Designing a minibinder against a type VI secretion-associated protein

The target is a type VI secretion-associated protein from Hyphomicrobiales.

Target sequence: MPAEHLTPGFFGKIPATGDFVARRLPRDFVRMWDRLAARHLVRLLELELWPTDRGLRFLLNIAGRGTVAGVAVPSSDRVGRRFPLTASAPCPGAGPDTIADASEWFGQVEETLATVRDDGGNADRLAETLAGLPFPRLPRSTDGTHGKALWLWTRNTPPVEADPEAPQGALDRLFAPVSEAG

Starting binder sequence: MEFDEDAFYRALDEALEGISDDEAIQIFYNLKRRKPPSFEEFKRYVEERSGGIDEELLRELFAEYRLMH

Here is the predicted structure of the unmutated complex.
């Protein structure tokens, strides 16, 4: 059966629960992502710059582990403390030139996260739904940009390169308020 | 004294007798974001997520948790 190598795990908060949830993710990815989220994504949520219907899609190259692909959506816990809900899966050899072929998968993950967030779902249901998503066959990247650490985009934008230690510029471009016509 | 995340995970893995990575991550991040509880609150939180625990090991884990904060 195809798709076994792209079974997503997840980390973050689901409003129906009181605690962080985590499934099928390595400790080193969670550490890196939690740091990025706490420093840069929670701020977007608190400033109301991250629309609830716009998932943040990413491709992250982790030294020593390879590339992971995923989606984060705005979320919170039961008492309203904001923190994103993120799903990701290993995607070895993938790059920005190859992820267009997976646009349907990114959309399905995004919709799954939003549905669990909005409909009172729990971690077990999220784990089951993510495991059932069709895995796209991603060709290996032929682009010489291999080695860039982070790419970010939304459903309406092409991937933007970012530094995982300083993603602010990319995030500002993706979530900047629409010009109000000065 | 600086907090050592790897030491905390080792203490957690030892105290909870083969806890899964999923469970360890969940415990770690919920504890990281909370004000330090009393030992009794900490014990209750951990025991709800385990099948049992040695109290001596739990106090060692609590010591590592206190260094986190």
């Amino acid at each position: 059966m195809p798709a076994e190598h792209l079974t997503p795990g997840f980390f973050g908060k689901i409003p129906a629960t009181g605690d962080f949830v985590a499934r099928r993710l390595p400790r080193d990815f969670v550490r890196m992502w939690d740091r990025l989220a706490a420093r840069h994504l929670v701020r977007l949520l608190e400033l109301e710059l991250w629309p609830t219907d716009r998932g943040l899609r990413f491709l992250l190259n982790i030294a020593g582990r390879g590339t992971v692909a995923g989606v984060a959506v705005p979320s919170s816990d039961r008492v309203g403390r904001r923190f994103p809900l993120t799903a990701s899966a290993p995607c070895p050899g993938a790059g920005p030139d190859t992820i267009a072929d997976a646009s349907e998968w990114f959309g399905q993950v995004e919709e799954t996260l939003a549905t669990v967030r909005d409909d009172g779902g729990n971690a077990d249901r999220l784990a089951e739904t993510l495991a059932g998503l069709p895995f796209p066959r991603l060709p290996r990247s032929t682009d010489g940009t291999h080695g860039k650490a982070l790419w970010l985009w939304t459903r309406n934008t092409p991937p933007v390169e970012a530094d995982p230690e300083a993603p602010q510029g990319a995030l500002d471009r993706l979530f900047a308020p629409v010009s109000e016509a000065g | 004294m600086e907090f050592d995340e790897d030491a905390f995970y080792r203490a957690l893995d030892e105290a909870l007798e083969g806890i899964s990575d999923d469970e360890a991550i969940q415990i770690f991040y919920n504890l990281k974001r909370r004000k330090p509880p009393s030992f009794e609150e900490f014990k209750r939180y951990v025991e709800e997520r385990s099948g049992g625990i040695d109290e001596e090991l739990l106090r060692e884990l609590f010591a590592e948790y206190r260094l986190m904060h």

All structures and binding effects described here are predicted by computation, and none is measured in the laboratory.

The first mutant is N30S. Binder N30, in helix 2, lies against target D19 and F20 and forms a hydrogen bond to the F20 backbone. In the modelled complex, the mutant binds about as favorably as the starting binder, which remains the working design. Serine makes no lasting contact with the target, and the salt bridge from binder E5 to target R31 also disappears, while binder D21 gains a contact with target P26. The asparagine's contacts appear dispensable here.

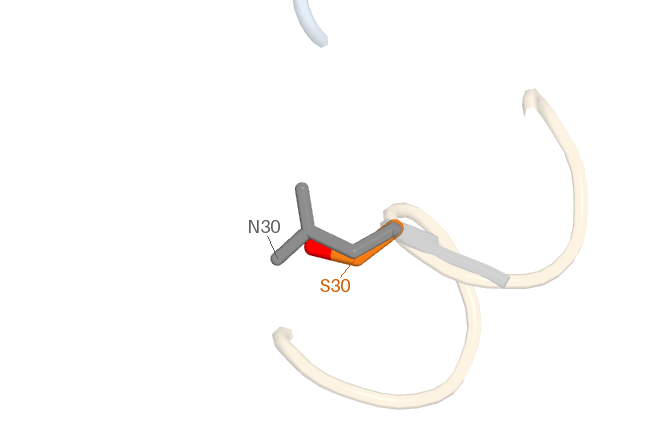
N30S, with the old binder laid onto the new pose, the old side chain gray and the new one orange; target residues, blue in these close-ups, are too distant to be drawn here. The close-ups each come from a single predicted structure, whose polar contacts are dashed; a bond that most other predictions lack is treated as absent in the text.

Y9F removes the hydroxyl from a helix 1 tyrosine that rests against target R27. With this replacement, the complex is predicted to hold much as before. Phenylalanine keeps the R27 contact, which suggests that the ring is enough to make it. The working design retains Y9.

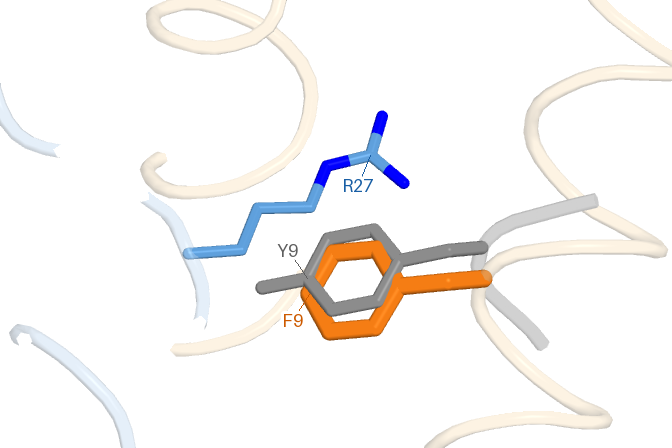
Y9F beside target R27.

Y9Q exchanges the same ring on target R27 for a flexible amide. Introducing it leaves the predicted affinity about unchanged, and it is not kept. Glutamine turns to target R31, touching it and hydrogen bonding to it, while binder E5 loses its hold on R31. The backbone of binder I19 gains a hydrogen bond to target R27. These substitute contacts may explain why the ring can go.

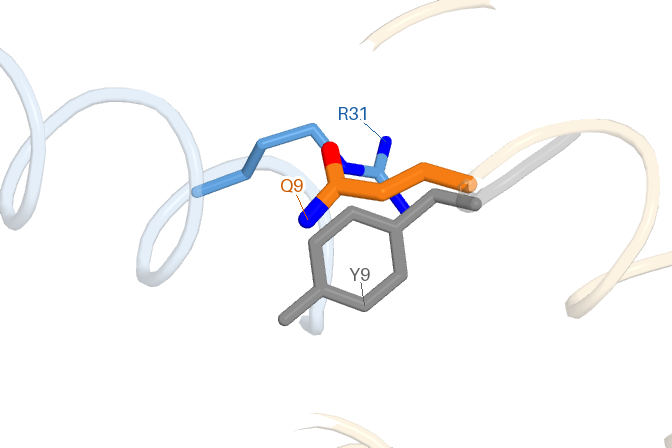
Y9Q and target R31, with the old binder laid onto the new pose.

D21I places a branched hydrocarbon in helix 2, where the binder's aspartate forms a salt bridge with target R27. The mutant is computed to bind far less favorably than the working design and is discarded. No reliable bound arrangement emerges, so there are no new contacts to inspect. A likely reason is that isoleucine offers neither charge nor hydrogen bonding to the arginine.

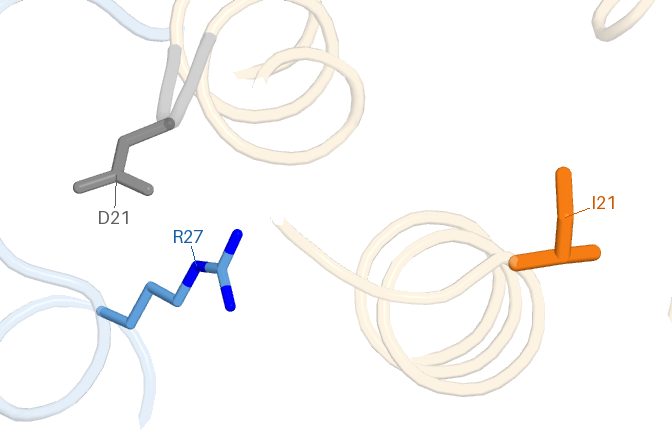
D21I and target R27, with the mutant laid onto the earlier design's pose.

E5M replaces a helix 1 glutamate that both lies against target R31 and pairs with its charge. Owing to this replacement, the predicted complex weakens greatly, and E5 stays. The mutant has no convincing placement on the target. Methionine is long and flexible like glutamate, so reach alone seems insufficient here.

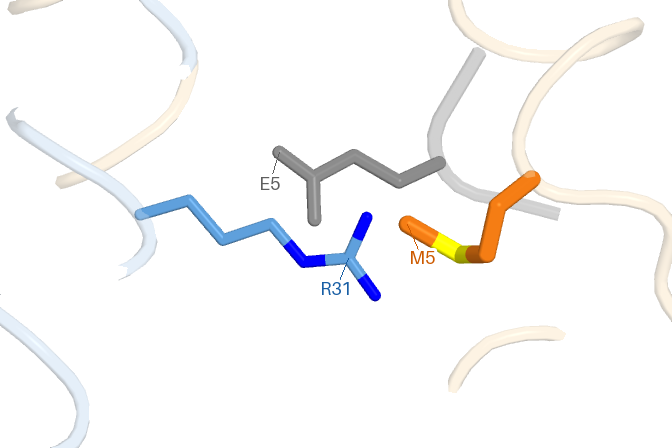
E5M and target R31, with the mutant laid onto the earlier design's pose.

Q26R alters a helix 2 glutamine that touches target F20 and V21 and hydrogen bonds to the backbone of target A22. Introducing arginine makes little difference to the predicted affinity, so the working design stands. The new side chain keeps the backbone hydrogen bond and rests on A22, and binder I25 gains a contact with target F11. However, the arginine sits near the positive charge of target R23, and that repulsion may offset any gain.

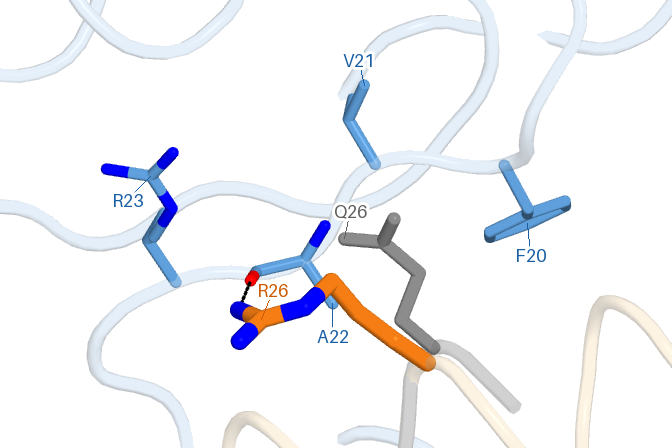
Q26R among target F20, V21, A22 and R23.

E5N puts a shorter, neutral amide in place of the binder glutamate paired with target R31. In the modelled complex, this mutant binds far less favorably than the working design and is dropped. Its position on the target is uncertain. Asparagine can form hydrogen bonds, so polarity without the glutamate's charge and length does not seem to suffice.

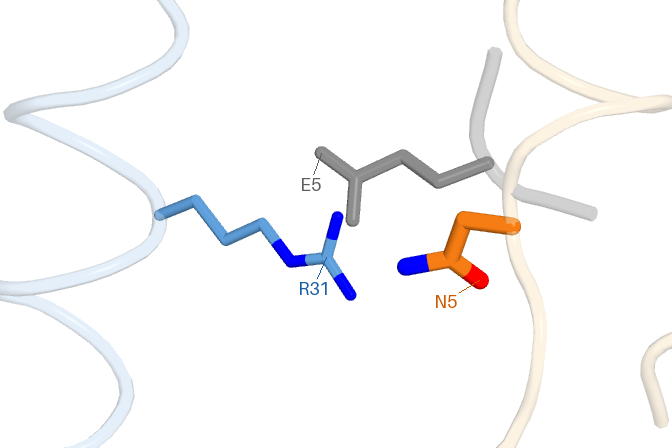
E5N and target R31, with the mutant laid onto the earlier design's pose.

E5K reverses the charge of that same partner of target R31. The complex is predicted to weaken sharply, again with no dependable bound structure, and the glutamate is retained. Lysine could repel R31, but the neutral replacements also fare very poorly, so the simplest shared explanation is loss of the negative charge. The specific salt bridge cannot be the whole story, since it vanishes in N30S and Y9Q at little cost. An acid here may matter more generally in facing this arginine-rich surface.

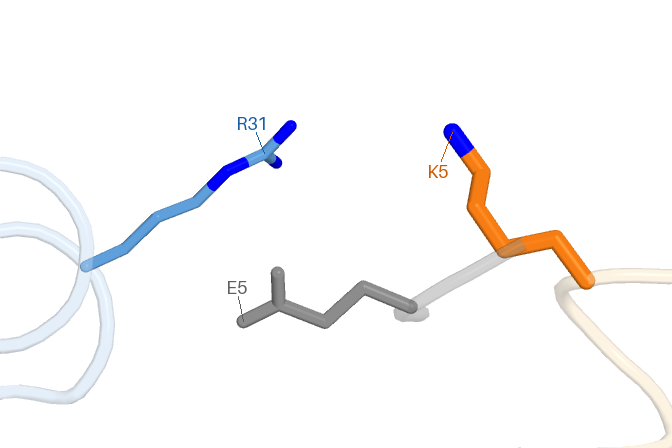
E5K and target R31, with the mutant laid onto the earlier design's pose.

I25V trims one carbon from a helix 2 side chain nestled against target A22, R27 and V30. Introducing it leaves the predicted affinity roughly where it was, and I25 is retained. Valine still touches R27 and V30 but no longer A22, and the binder shifts on the target. Binder Y9 moves from R27 to R31, binder D13 takes over the R31 salt bridge from E5, and the binder I19 backbone hydrogen bonds to R27. The interface appears to accommodate the smaller residue by exchanging partners.

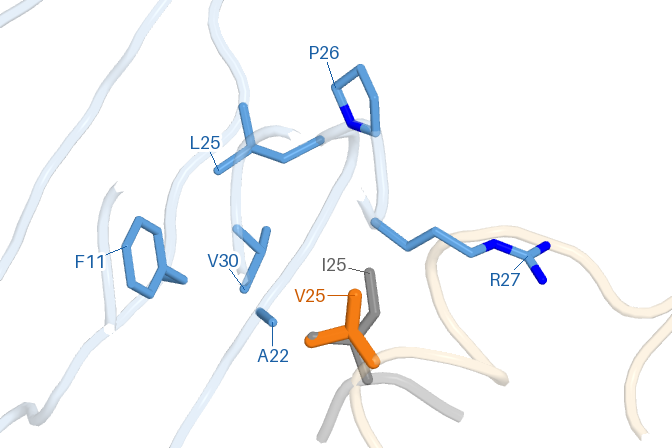
I25V with target F11, A22, L25, P26, R27 and V30.

M1P changes the binder's first residue, which lies in a loop and has no stable contact with the target. The mutant is computed to bind more favorably than the working design and takes its place, so later mutants carry P1. Proline does not touch the target either, although binder Q26 gains a contact with target A22. Proline might restrain the end of the chain, but the contacts do not really explain the improvement.

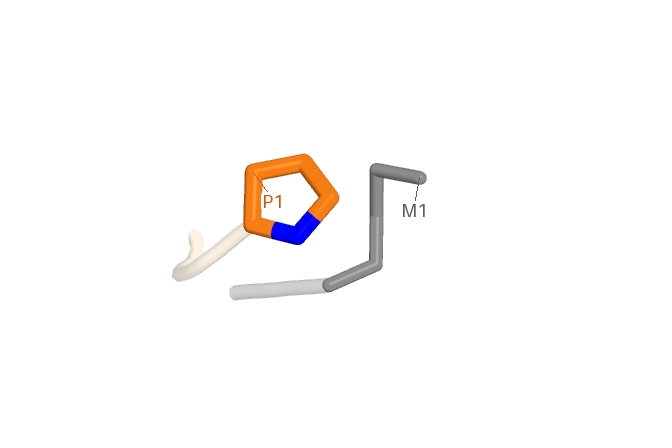
M1P, with no target residue close enough to be drawn.

R33Y replaces a helix 2 arginine that lies on target F20 and forms a salt bridge with target D34. With this replacement, the predicted complex is about as stable as before, and the working design keeps R33. Tyrosine rests against both F20 and D34 and hydrogen bonds to D34, while binder Q26 gains a hydrogen bond to target R23. A ring with a hydroxyl can apparently stand in for the charged side chain.

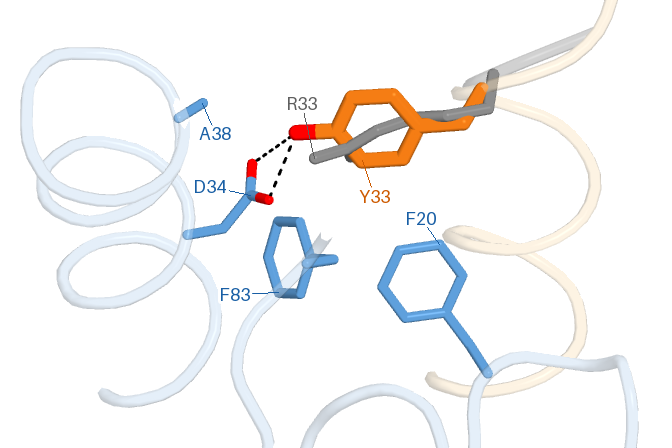
R33Y with target F20, D34, A38 and F83.

Q26A cuts back the binder glutamine, which in the working design touches target V21 and A22 and hydrogen bonds to the A22 backbone. Introducing alanine hardly alters the predicted affinity, and it is not carried forward. The methyl group only grazes target F20 and A22, and the hydrogen bond is gone. Since both arginine and alanine are tolerated, this position probably contributes less than its contacts suggest.

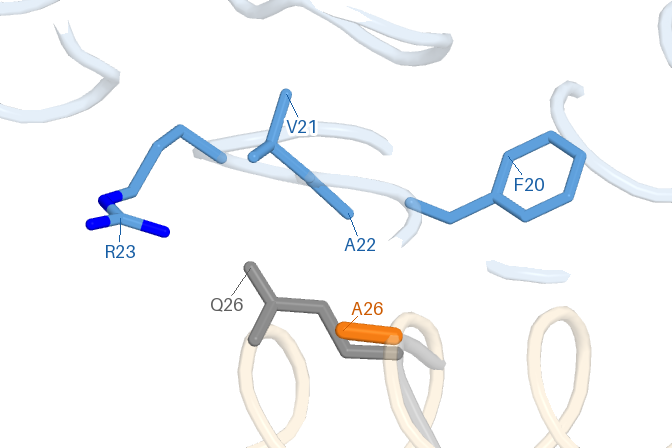
Q26A among target F20, V21, A22 and R23.

R33F puts a purely hydrophobic ring in place of the binder arginine that contacts target F20 and D34. In the modelled complex, the mutant binds less favorably than the working design and is set aside. Phenylalanine keeps the F20 contact but offers nothing to D34. Binder N30 also loses its packing against F20, and binder R49 loses a salt bridge with target D19. Arginine and tyrosine can both donate a hydrogen bond to D34 and phenylalanine cannot, which likely explains the difference.

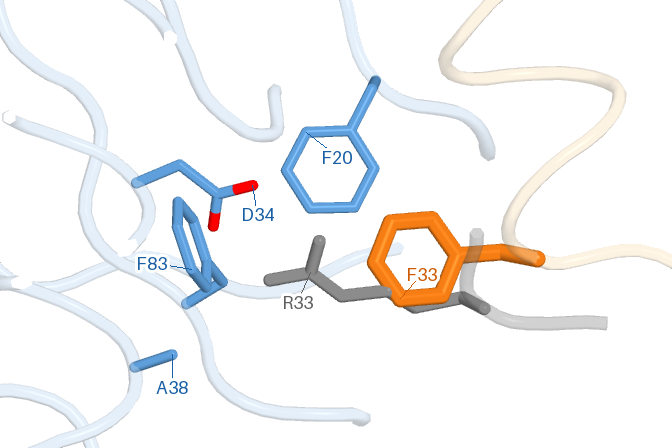
R33F with target F20, D34, A38 and F83.

D13R reverses the charge of a helix 1 aspartate that forms a salt bridge with target R27 in the starting binder. The complex is predicted to stay about as strong, and D13 remains. The new arginine finds no lasting partner on the target. Binder E5 and D6 now pair with R27 while binder D21 lets go of it, and binder D22 and Q26 lose contact with target A22 as Q26 regains target F20. Neighboring acids seem able to cover for one another at R27. This also cautions against attributing the D21I result to a lost salt bridge alone.

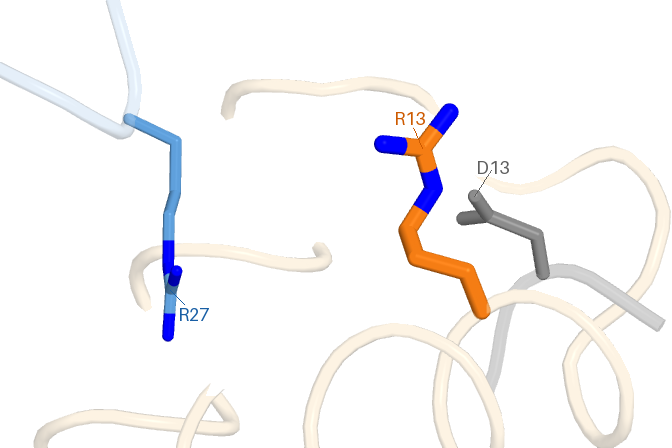
D13R near target R27.

S38D adds a negative charge at a binder loop position with no sustained target contact. Introducing it increases the predicted affinity, and D38 joins P1 in the working design. The aspartate makes no lasting contact either, so the interface gives no direct explanation. Long-range attraction to the target's arginines is one possibility. Another is stabilization of the following helix, since aspartate often caps the start of one.

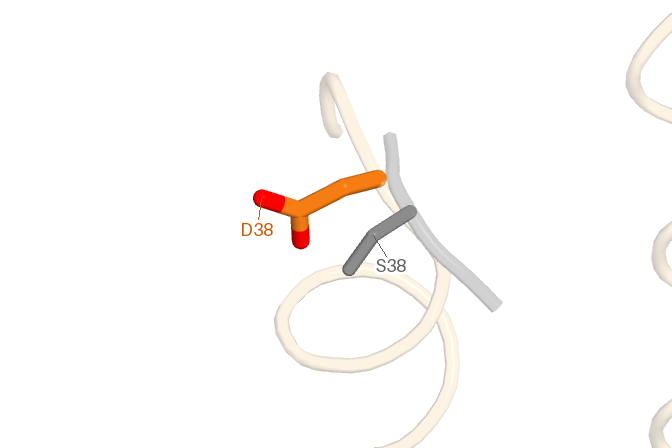
S38D, with no target residue close enough to be drawn.

Y29L replaces a helix 2 tyrosine that spans target F11, F20, V30 and D34. The mutant is computed to bind far less favorably than the working design, so Y29 stays. Leucine reaches F11 and F20 but loses V30 and D34. Helix 1 changes partners too: binder E5 leaves target R31 for R35 and R39, binder D6 pairs with target R35, and binder Y9 comes off target R27. The broad ring probably fills this largely hydrophobic patch and sets the binder's position, and the new salt bridges do not make up for its loss.

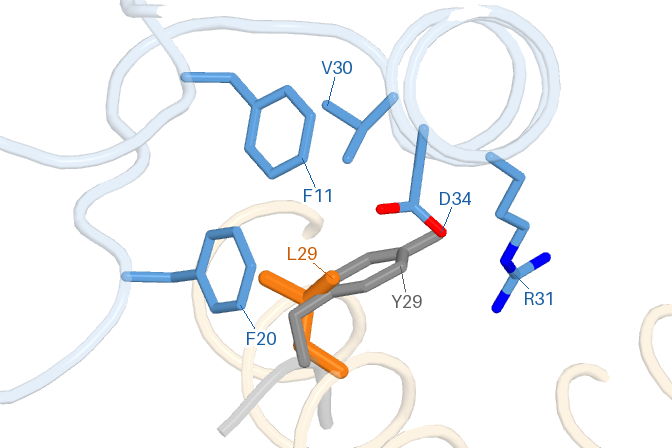
Y29L with target F11, F20, V30, R31 and D34.

R33Y is now made in the design carrying both P1 and D38, where the binder arginine still lies on target F20 and pairs with target D34. Owing to this replacement, the predicted complex strengthens, and Y33 enters the working design. Tyrosine again touches F20 and D34 and hydrogen bonds to D34, but now it also reaches target F83. That added aromatic contact may explain why a previously neutral replacement helps. The two backgrounds differ only by S38D, though the contacts do not show how it would influence the ring.

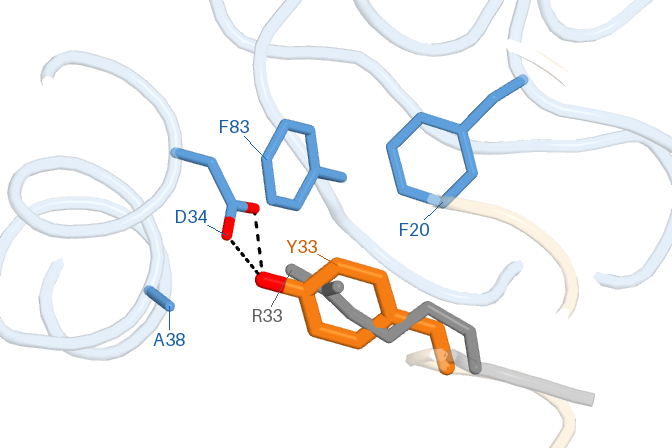
R33Y in the design carrying D38, with target F20, D34, A38 and F83.

K32L removes the charge from a helix 2 lysine that forms a salt bridge with target D34. Introducing leucine decreases the predicted affinity, and K32 is kept. Leucine only brushes D34, and the neighboring binder Y33 loses its packing against D34 and target F83. A new salt bridge between binder D6 and target R31 does not compensate. The lysine likely both complements the acid and helps keep the tyrosine seated.

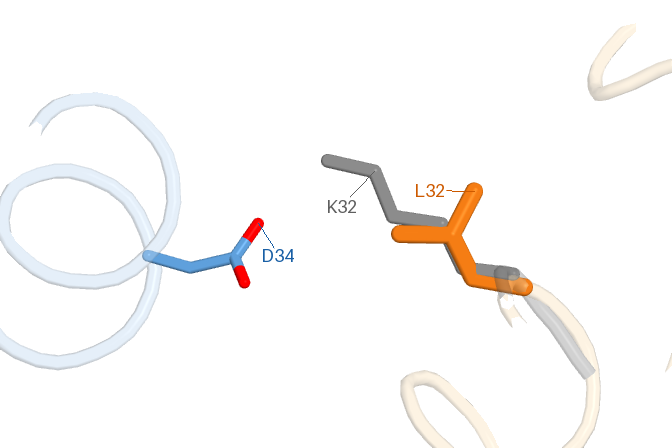
K32L beside target D34.

The best design overall carries M1P, S38D and R33Y. It is predicted to bind far more favorably than the starting binder, and its interface is modelled with confidence.

Final binder sequence: PEFDEDAFYRALDEALEGISDDEAIQIFYNLKYRKPPDFEEFKRYVEERSGGIDEELLRELFAEYRLMH

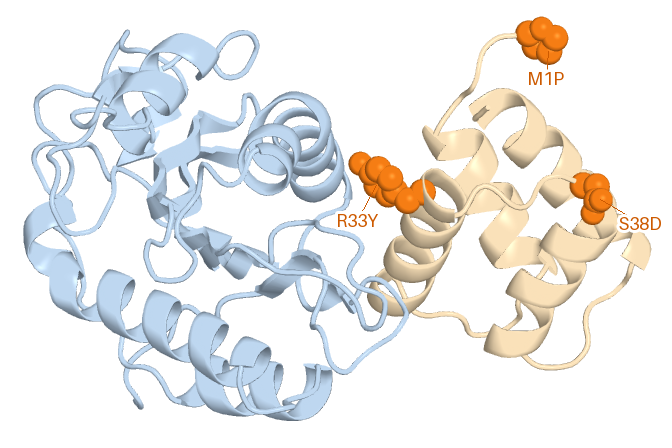
The whole final complex, with the target pale blue, the binder pale orange and the side chains that differ from the start shown as orange spheres.

For this target, the predictions favor a binder whose helix 2 covers the hydrophobic patch of target F11, F20 and V30, with complementary charges on either side. Binder Y29 supplies the broad ring for that patch, supported by a branched hydrophobic residue at position 25. On one side, binder E5 and D21 provide acids facing target R31 and R27. On the other, target D34 is best met by a positive charge at binder position 32 and a hydrogen bond donor at 33, preferably a tyrosine that also reaches target F20 and F83. Binder D22 touches target A22, R23 and R24, and binder R34 and R49 pair with target D19, but these positions are untested.

Binder positions 9, 13, 26 and 30 tolerate the replacements tried, while P1 and D38 are favored without any steady target contact. The predictions argue against a neutral or positive residue at binder position 5, a hydrophobic one in place of D21 or K32, shrinking Y29 to leucine, and a ring at position 33 that cannot hydrogen bond to target D34.